Interviewer: The target is a lysozyme inhibitor LprI-like N-terminal domain-containing protein from Chromobacteriaceae: MMEKIWMAAAAACLSLAAVPAQSAGFNCAYAKLKVEKMICADAELSALDSELAKRFAAIQDETKGIDGDTGKRLDPYGKEQVRWLKEVRNKCEDALCVRDAYKKRLKYFGKLEKDLGL

The starting minibinder is: PEALARVPFFRENSPSARAFREVIERHPELAEFFRSIKDLEPFPPDADPGEFAARQLAVLRERYAGVPLSPEEAEALRRQLIRQFLLIRALLQ

Predicted starting complex, target first:
Amino acid sequence: MMEKIWMAAAAACLSLAAVPAQSAGFNCAYAKLKVEKMICADAELSALDSELAKRFAAIQDETKGIDGDTGKRLDPYGKEQVRWLKEVRNKCEDALCVRDAYKKRLKYFGKLEKDLGL
Amino acid sequence: PEALARVPFFRENSPSARAFREVIERHPELAEFFRSIKDLEPFPPDADPGEFAARQLAVLRERYAGVPLSPEEAEALRRQLIRQFLLIRALLQ
């Protein structure tokens, strides 16, 4: 009886630590799209997403600002990122498509980082 | 400070943005050059960022020949030119 109760509690803890709980650059508890669920279930894709999110944040922080003439806030690489998510990544139907999209995007980020001196 | 407020894309926290700010504070007359970069006709979206910056820095040195720039100050201006090129190119997409 005591061992069974302990195993049930441990199973609940192990359930929280199960393979689907990959550490992506977004909160996997809110994954709704098939592509988001694929990323959260795949350790390589979760690692790529975490790397891309970190590198994107640095590029965005270097490139967002305020237009001194109009006072408008400008975030062109933030807009580019949203477009890439919608038009490239979220259109992938399998893990290989997602992986290749992330690797191509990270290669592009490498060019931006070199030009920005990051 | 007023000259700095008019430079597009200036309000960044990076070390390169801080270095650029310091140059403009010492030489406020340069601010207009950087304000005008977005108005280049034609803007060359396919240019290499480093080559664009080198050309614009050469124009700046000729137009403002009376302003002495240390190598470190020139590098700060070059990096700002690259940043503005990349931002303008991205906005045109």

All structures and binding effects here are computed, not measured.

The first design substitutes R to E at position 6, where the binder's loop arginine grazes target G68 and D69. True or false: binding changes very little.

Designer: False; predicted binding deteriorates. No reliable pose emerges, but glutamate may repel the target's acidic D69.

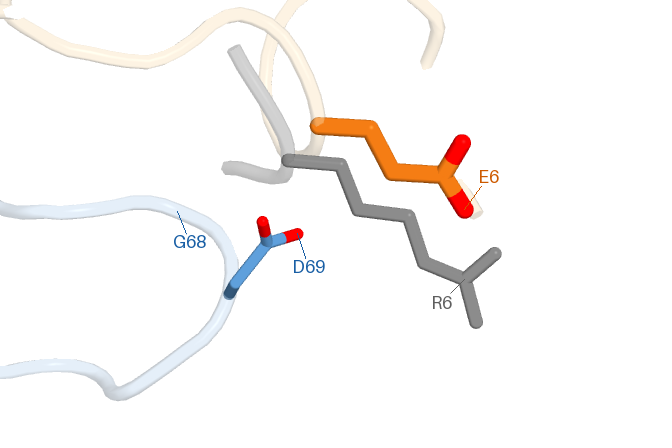
R to E at position 6, old side chain gray and new orange, with target G68 and D69 in blue. Only one of the repeated predictions is pictured each time, with dashes for its possible hydrogen bonds; the discussion ignores those that don't recur across predictions.

Interviewer: In helix 4, binder R79 hydrogen-bonds to target L116's backbone. Does R to A at position 79 leave binding intact?

Designer: Yes, essentially untouched in the prediction. Alanine makes no lasting contact, so that bond seems dispensable. The start remains the working design.

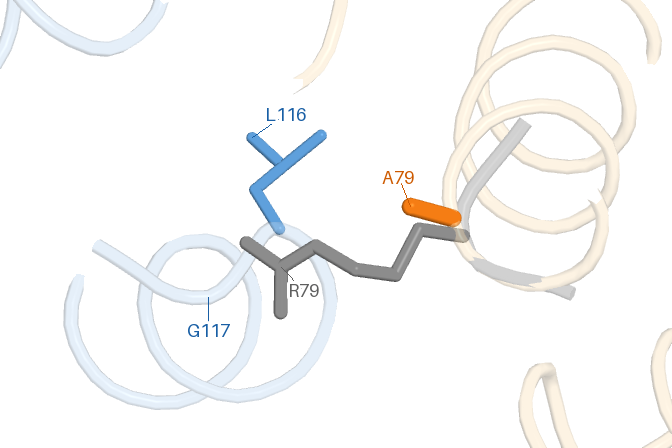
R to A at position 79, with target L116 and G117.

Interviewer: Binder L86, in helix 4, rests against target L116, and its backbone hydrogen-bonds to target Y77. Predict how L to K at position 86 shifts affinity.

Designer: Downward; affinity likely drops steeply. The pose is uncertain, but burying a charge beside hydrophobic residues is probably costly.

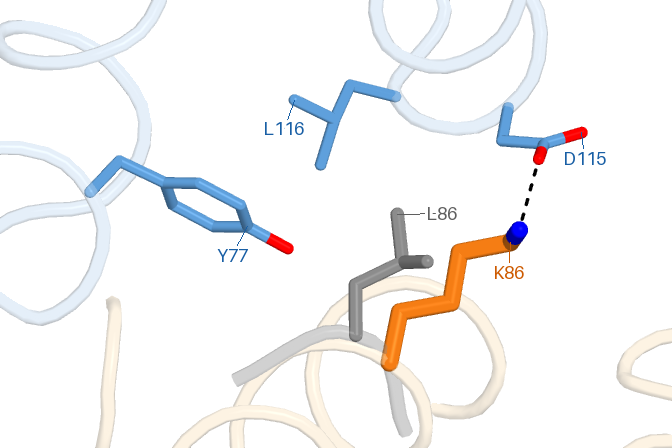
L to K at position 86, with target Y77, D115 and L116.

Interviewer: Which direction does binding move with L to F at position 86, replacing that same leucine?

Designer: Downward in the prediction, though less than with lysine. There is no dependable pose; the ring may be too bulky despite being hydrophobic.

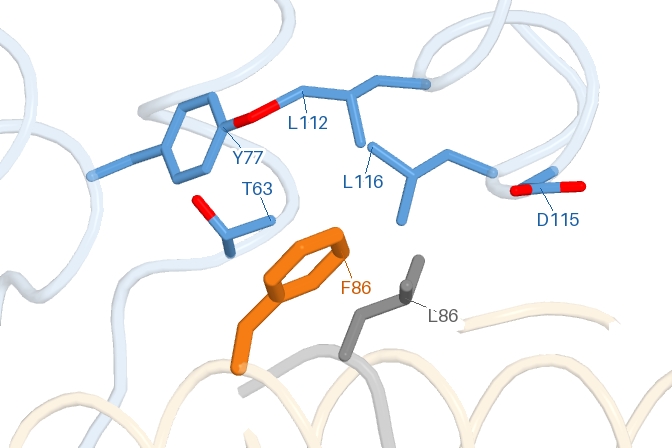
L to F at position 86, with target T63, Y77, L112 and L116.

Interviewer: Next come R to N at position 11 and I to A at position 82. The loop arginine skims target K64 and G65; the helix 4 isoleucine leans on target D115. Would you expect a destabilised complex?

Designer: No, it is likely stabilised greatly, and this becomes the working design. Binder N11 hydrogen-bonds to the target backbone at D61 and K64, while binder A82 hardly reaches target D115. The short amide may suit that backbone, but neither substitution is tested alone.

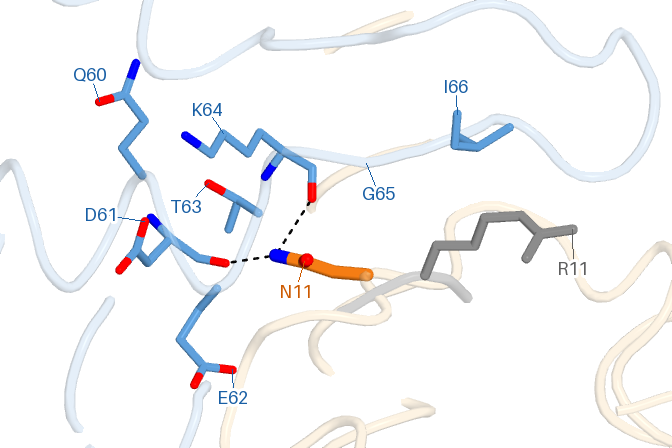
R to N at position 11, with target D61, K64 and G65.

Interviewer: Binder P49, in helix 3, sits against target D115. True or false: P to A at position 49 changes binding very little.

Designer: True, as modelled. Alanine keeps that contact, suggesting the ring is unnecessary. The working design retains proline.

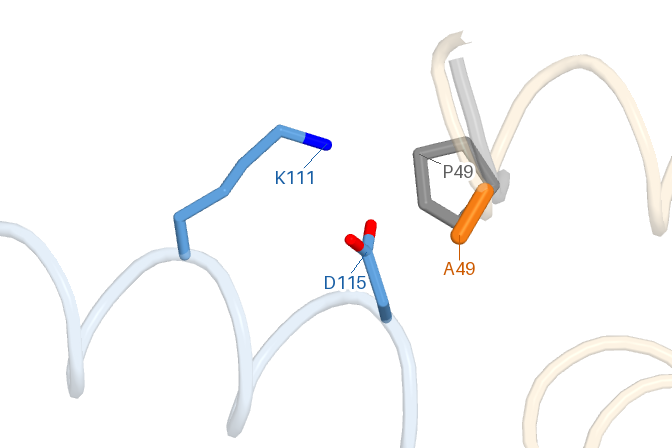
P to A at position 49, with target K111 and D115.

Interviewer: Binder L86 now nestles against target Y77, L112 and L116. Does L to E at position 86 leave binding intact?

Designer: No, it severely impairs predicted binding. Glutamate adds a hydrogen bond to target Y77 but loses both leucines and approaches target D115. Repulsion and lost hydrophobic contact probably outweigh the bond.

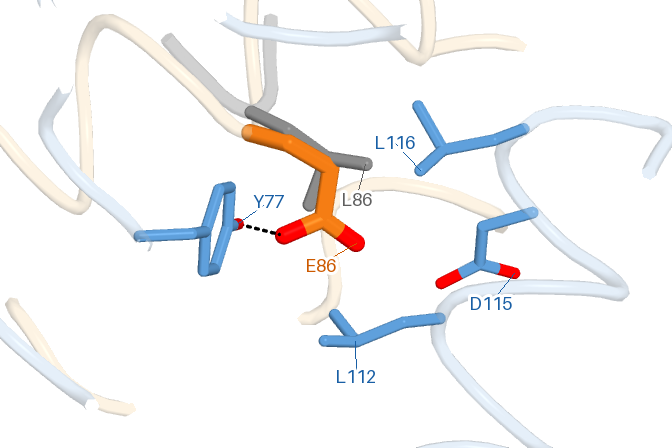
L to E at position 86, with target Y77, L112, D115 and L116.

Interviewer: Binder G50, in helix 3, just reaches target D115. Predict how G to K at position 50 shifts affinity.

Designer: Downward; affinity likely drops sharply. Lysine only brushes target K114 and D115, while binder R78 and L86 lose contacts. A long side chain here may disturb the neighbouring fit.

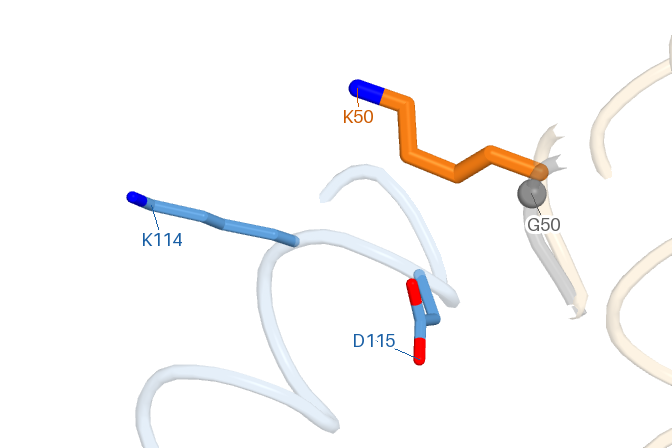
G to K at position 50, with target K114 and D115.

Interviewer: Binder loop residue D48 forms a salt bridge with target K111, close to the target's like-charged D115. Which way does binding move with D to L at position 48?

Designer: Far downward, by prediction. Leucine finds no stable partner, and helix 4 loses some packing. The bridge apparently matters more than the nearby repulsion.

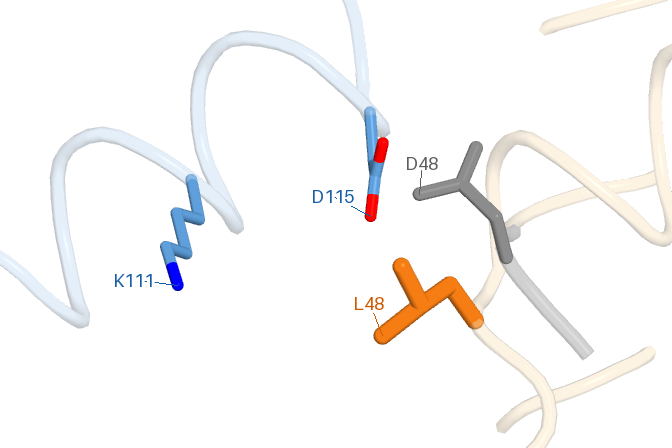
D to L at position 48, with target K111 and D115.

Interviewer: Consider R to H at position 6 with R to F at position 78. Binder R6 grazes target G68 and D69; binder R78, in helix 4, hydrogen-bonds to target D115's backbone. Would you expect destabilisation?

Designer: Yes, the complex is likely destabilised. Histidine bonds to target G68's backbone, but phenylalanine holds no contact. Losing the arginine's bond may contribute, though the effects cannot be separated.

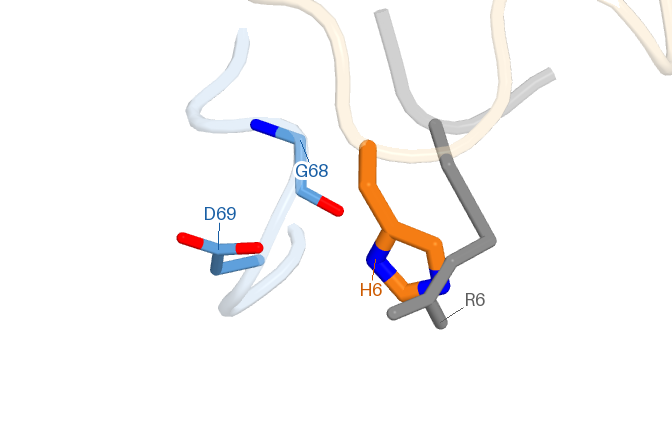
R to H at position 6, with target G68 and D69.

Interviewer: True or false: L to I at position 86, replacing the leucine against target Y77, L112 and L116, changes binding very little.

Designer: False; predicted binding improves, and isoleucine joins the working design. The pose shifts, setting it against target T63 and Y77, and binder F9 against target I66 and D67. This site seems to prefer a medium-sized aliphatic residue, with branching near the backbone perhaps fitting better.

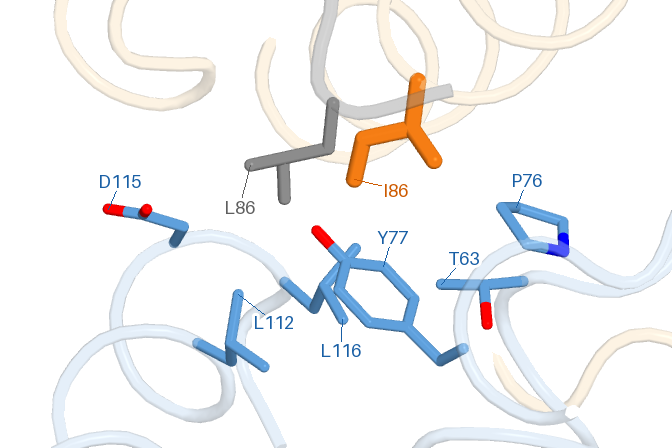
L to I at position 86, with target T63, Y77, L112 and L116.

Interviewer: In helix 4, binder L87 lies against target T63 through G65, L74 and P76; binder L91 meets target D67, K72 and L74. Do L to T at position 87 and L to F at position 91 together leave binding intact?

Designer: No, they impair modelled binding. Threonine only skims target T63, and phenylalanine has no settled contact. Lost packing at either position could be responsible.

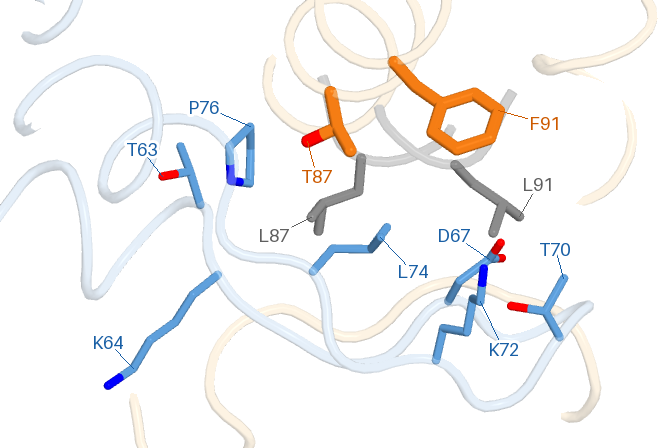
L to T at position 87 and L to F at position 91, with target T63, D67, L74 and P76.

Interviewer: Binder R79 rests on target L116 and G117, and binder A82 brushes target D115. Predict how R to L at position 79 plus A to H at position 82 shifts affinity.

Designer: Downward; affinity likely drops. Leucine keeps the packing and histidine bonds to target D115's backbone, but binder D48 loses its bridge to target K111. That may be the cost, though neither substitution can be singled out.

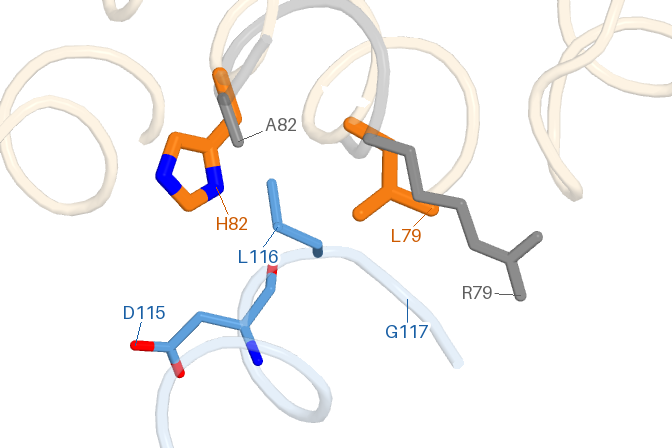
R to L at position 79 and A to H at position 82, with target D115, L116 and G117.

Interviewer: Binder loop residue F9 contacts target I66, D67 and L74. Which direction does binding move with F to Q at position 9?

Designer: Strongly upward in the prediction, so glutamine is carried forward. Its backbone hydrogen-bonds to target I66's backbone. Binder R6 gains a salt bridge with target D69, and binder F10 settles on target T63 and G65. The benefit probably comes from reseating the loop.

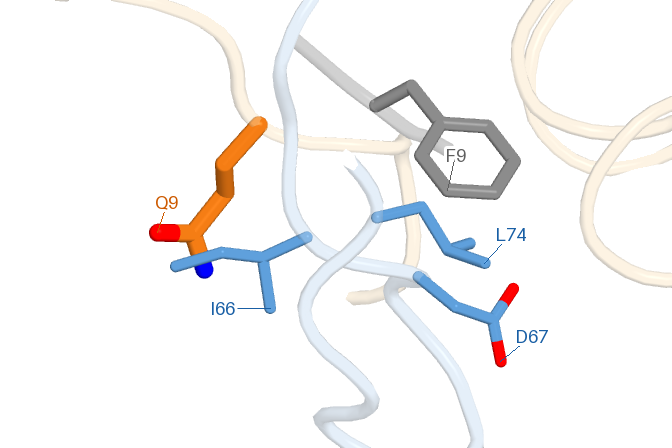
F to Q at position 9, with target I66, D67 and L74.

Interviewer: With binder R6 now paired with target D69, would you expect R to L at position 6 to destabilise the complex?

Designer: Yes, it is likely destabilised severely. Leucine touches target D69 but cannot complement its charge, and binder F10 and N11 lose packing. The bridge may anchor the loop.

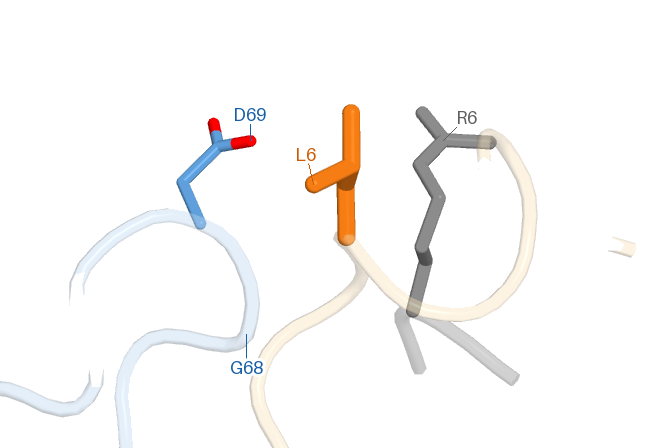
R to L at position 6, with target G68 and D69.

Interviewer: True or false: R to Y at position 6, replacing that same arginine, changes binding very little.

Designer: False; computed binding deteriorates greatly. Tyrosine lies against target G68, and the bridge and the same loop contacts disappear. Bulk apparently cannot replace positive charge.

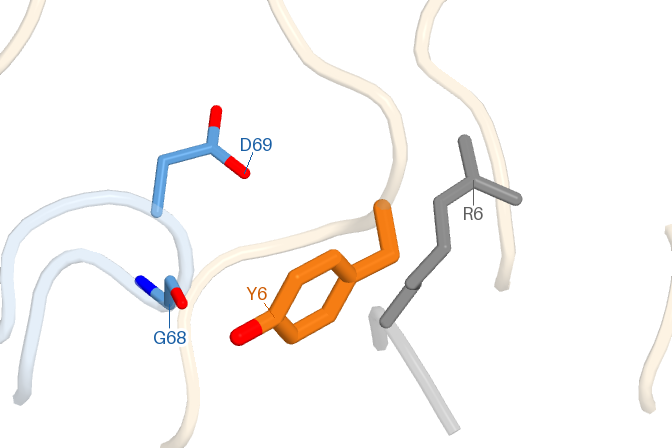
R to Y at position 6, with the old binder overlaid on the new pose beside target G68 and D69.

Interviewer: Binder loop residue P8 lightly touches target I66 and G68; binder K38, in helix 2, forms salt bridges with target D67 and D69. Do P to A at position 8 and K to R at position 38 together leave binding intact?

Designer: No, predicted binding suffers badly. Alanine makes only glancing contact, and the new arginine holds neither bridge despite its charge. Lost bridges, a looser loop or both could explain it.

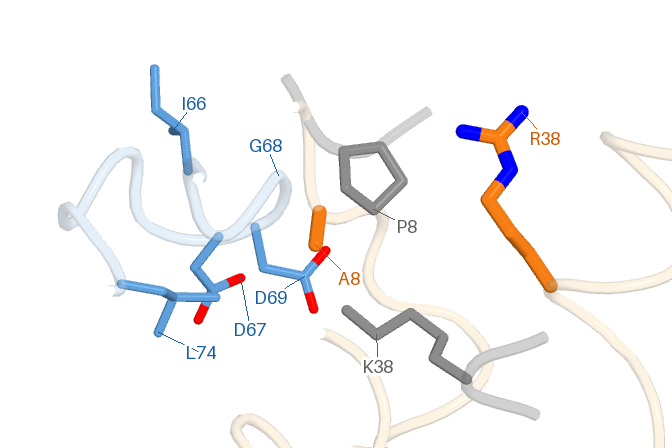
P to A at position 8 and K to R at position 38, with target I66 through D69.

Interviewer: Which design ranks best overall?

Designer: The one combining F to Q at position 9, R to N at position 11, I to A at position 82 and L to I at position 86. It has a confidently modelled interface and far better predicted binding than the start: PEALARVPQFNENSPSARAFREVIERHPELAEFFRSIKDLEPFPPDADPGEFAARQLAVLRERYAGVPLSPEEAEALRRQLARQFILIRALLQ

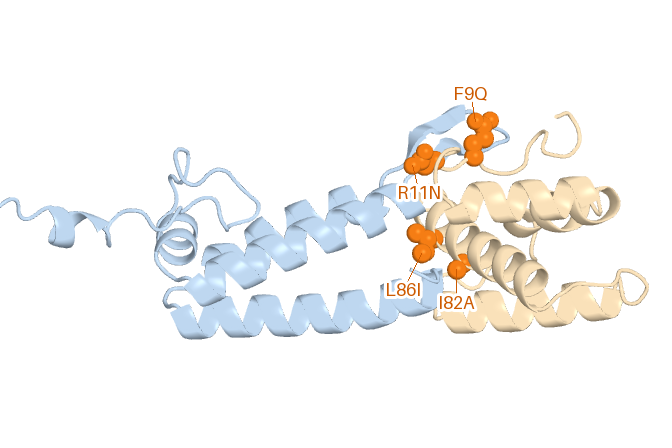
The final complex, target pale blue and binder pale orange, with substituted side chains as orange spheres.

Interviewer: What does this target want from a binder?

Designer: The predictions favor aliphatic side chains on helix 4, with binder I86, L87 and L91 covering the target patch around T63, L74, P76 and Y77. They also favor complementary charges: binder R6 and K38 at the target's acidic D67 and D69 stretch, and binder D48 opposite target K111. In the loop, they favor the amides of binder Q9 and N11, the latter tested only alongside the small A82. Binder S16 and R83 engage target E62 but are never varied, while binder positions 49 and 79 tolerate alanine.

On the binder, the predictions argue against charge or an aromatic ring at 86, lysine at 50, and giving up the salt bridges at 6 and 48.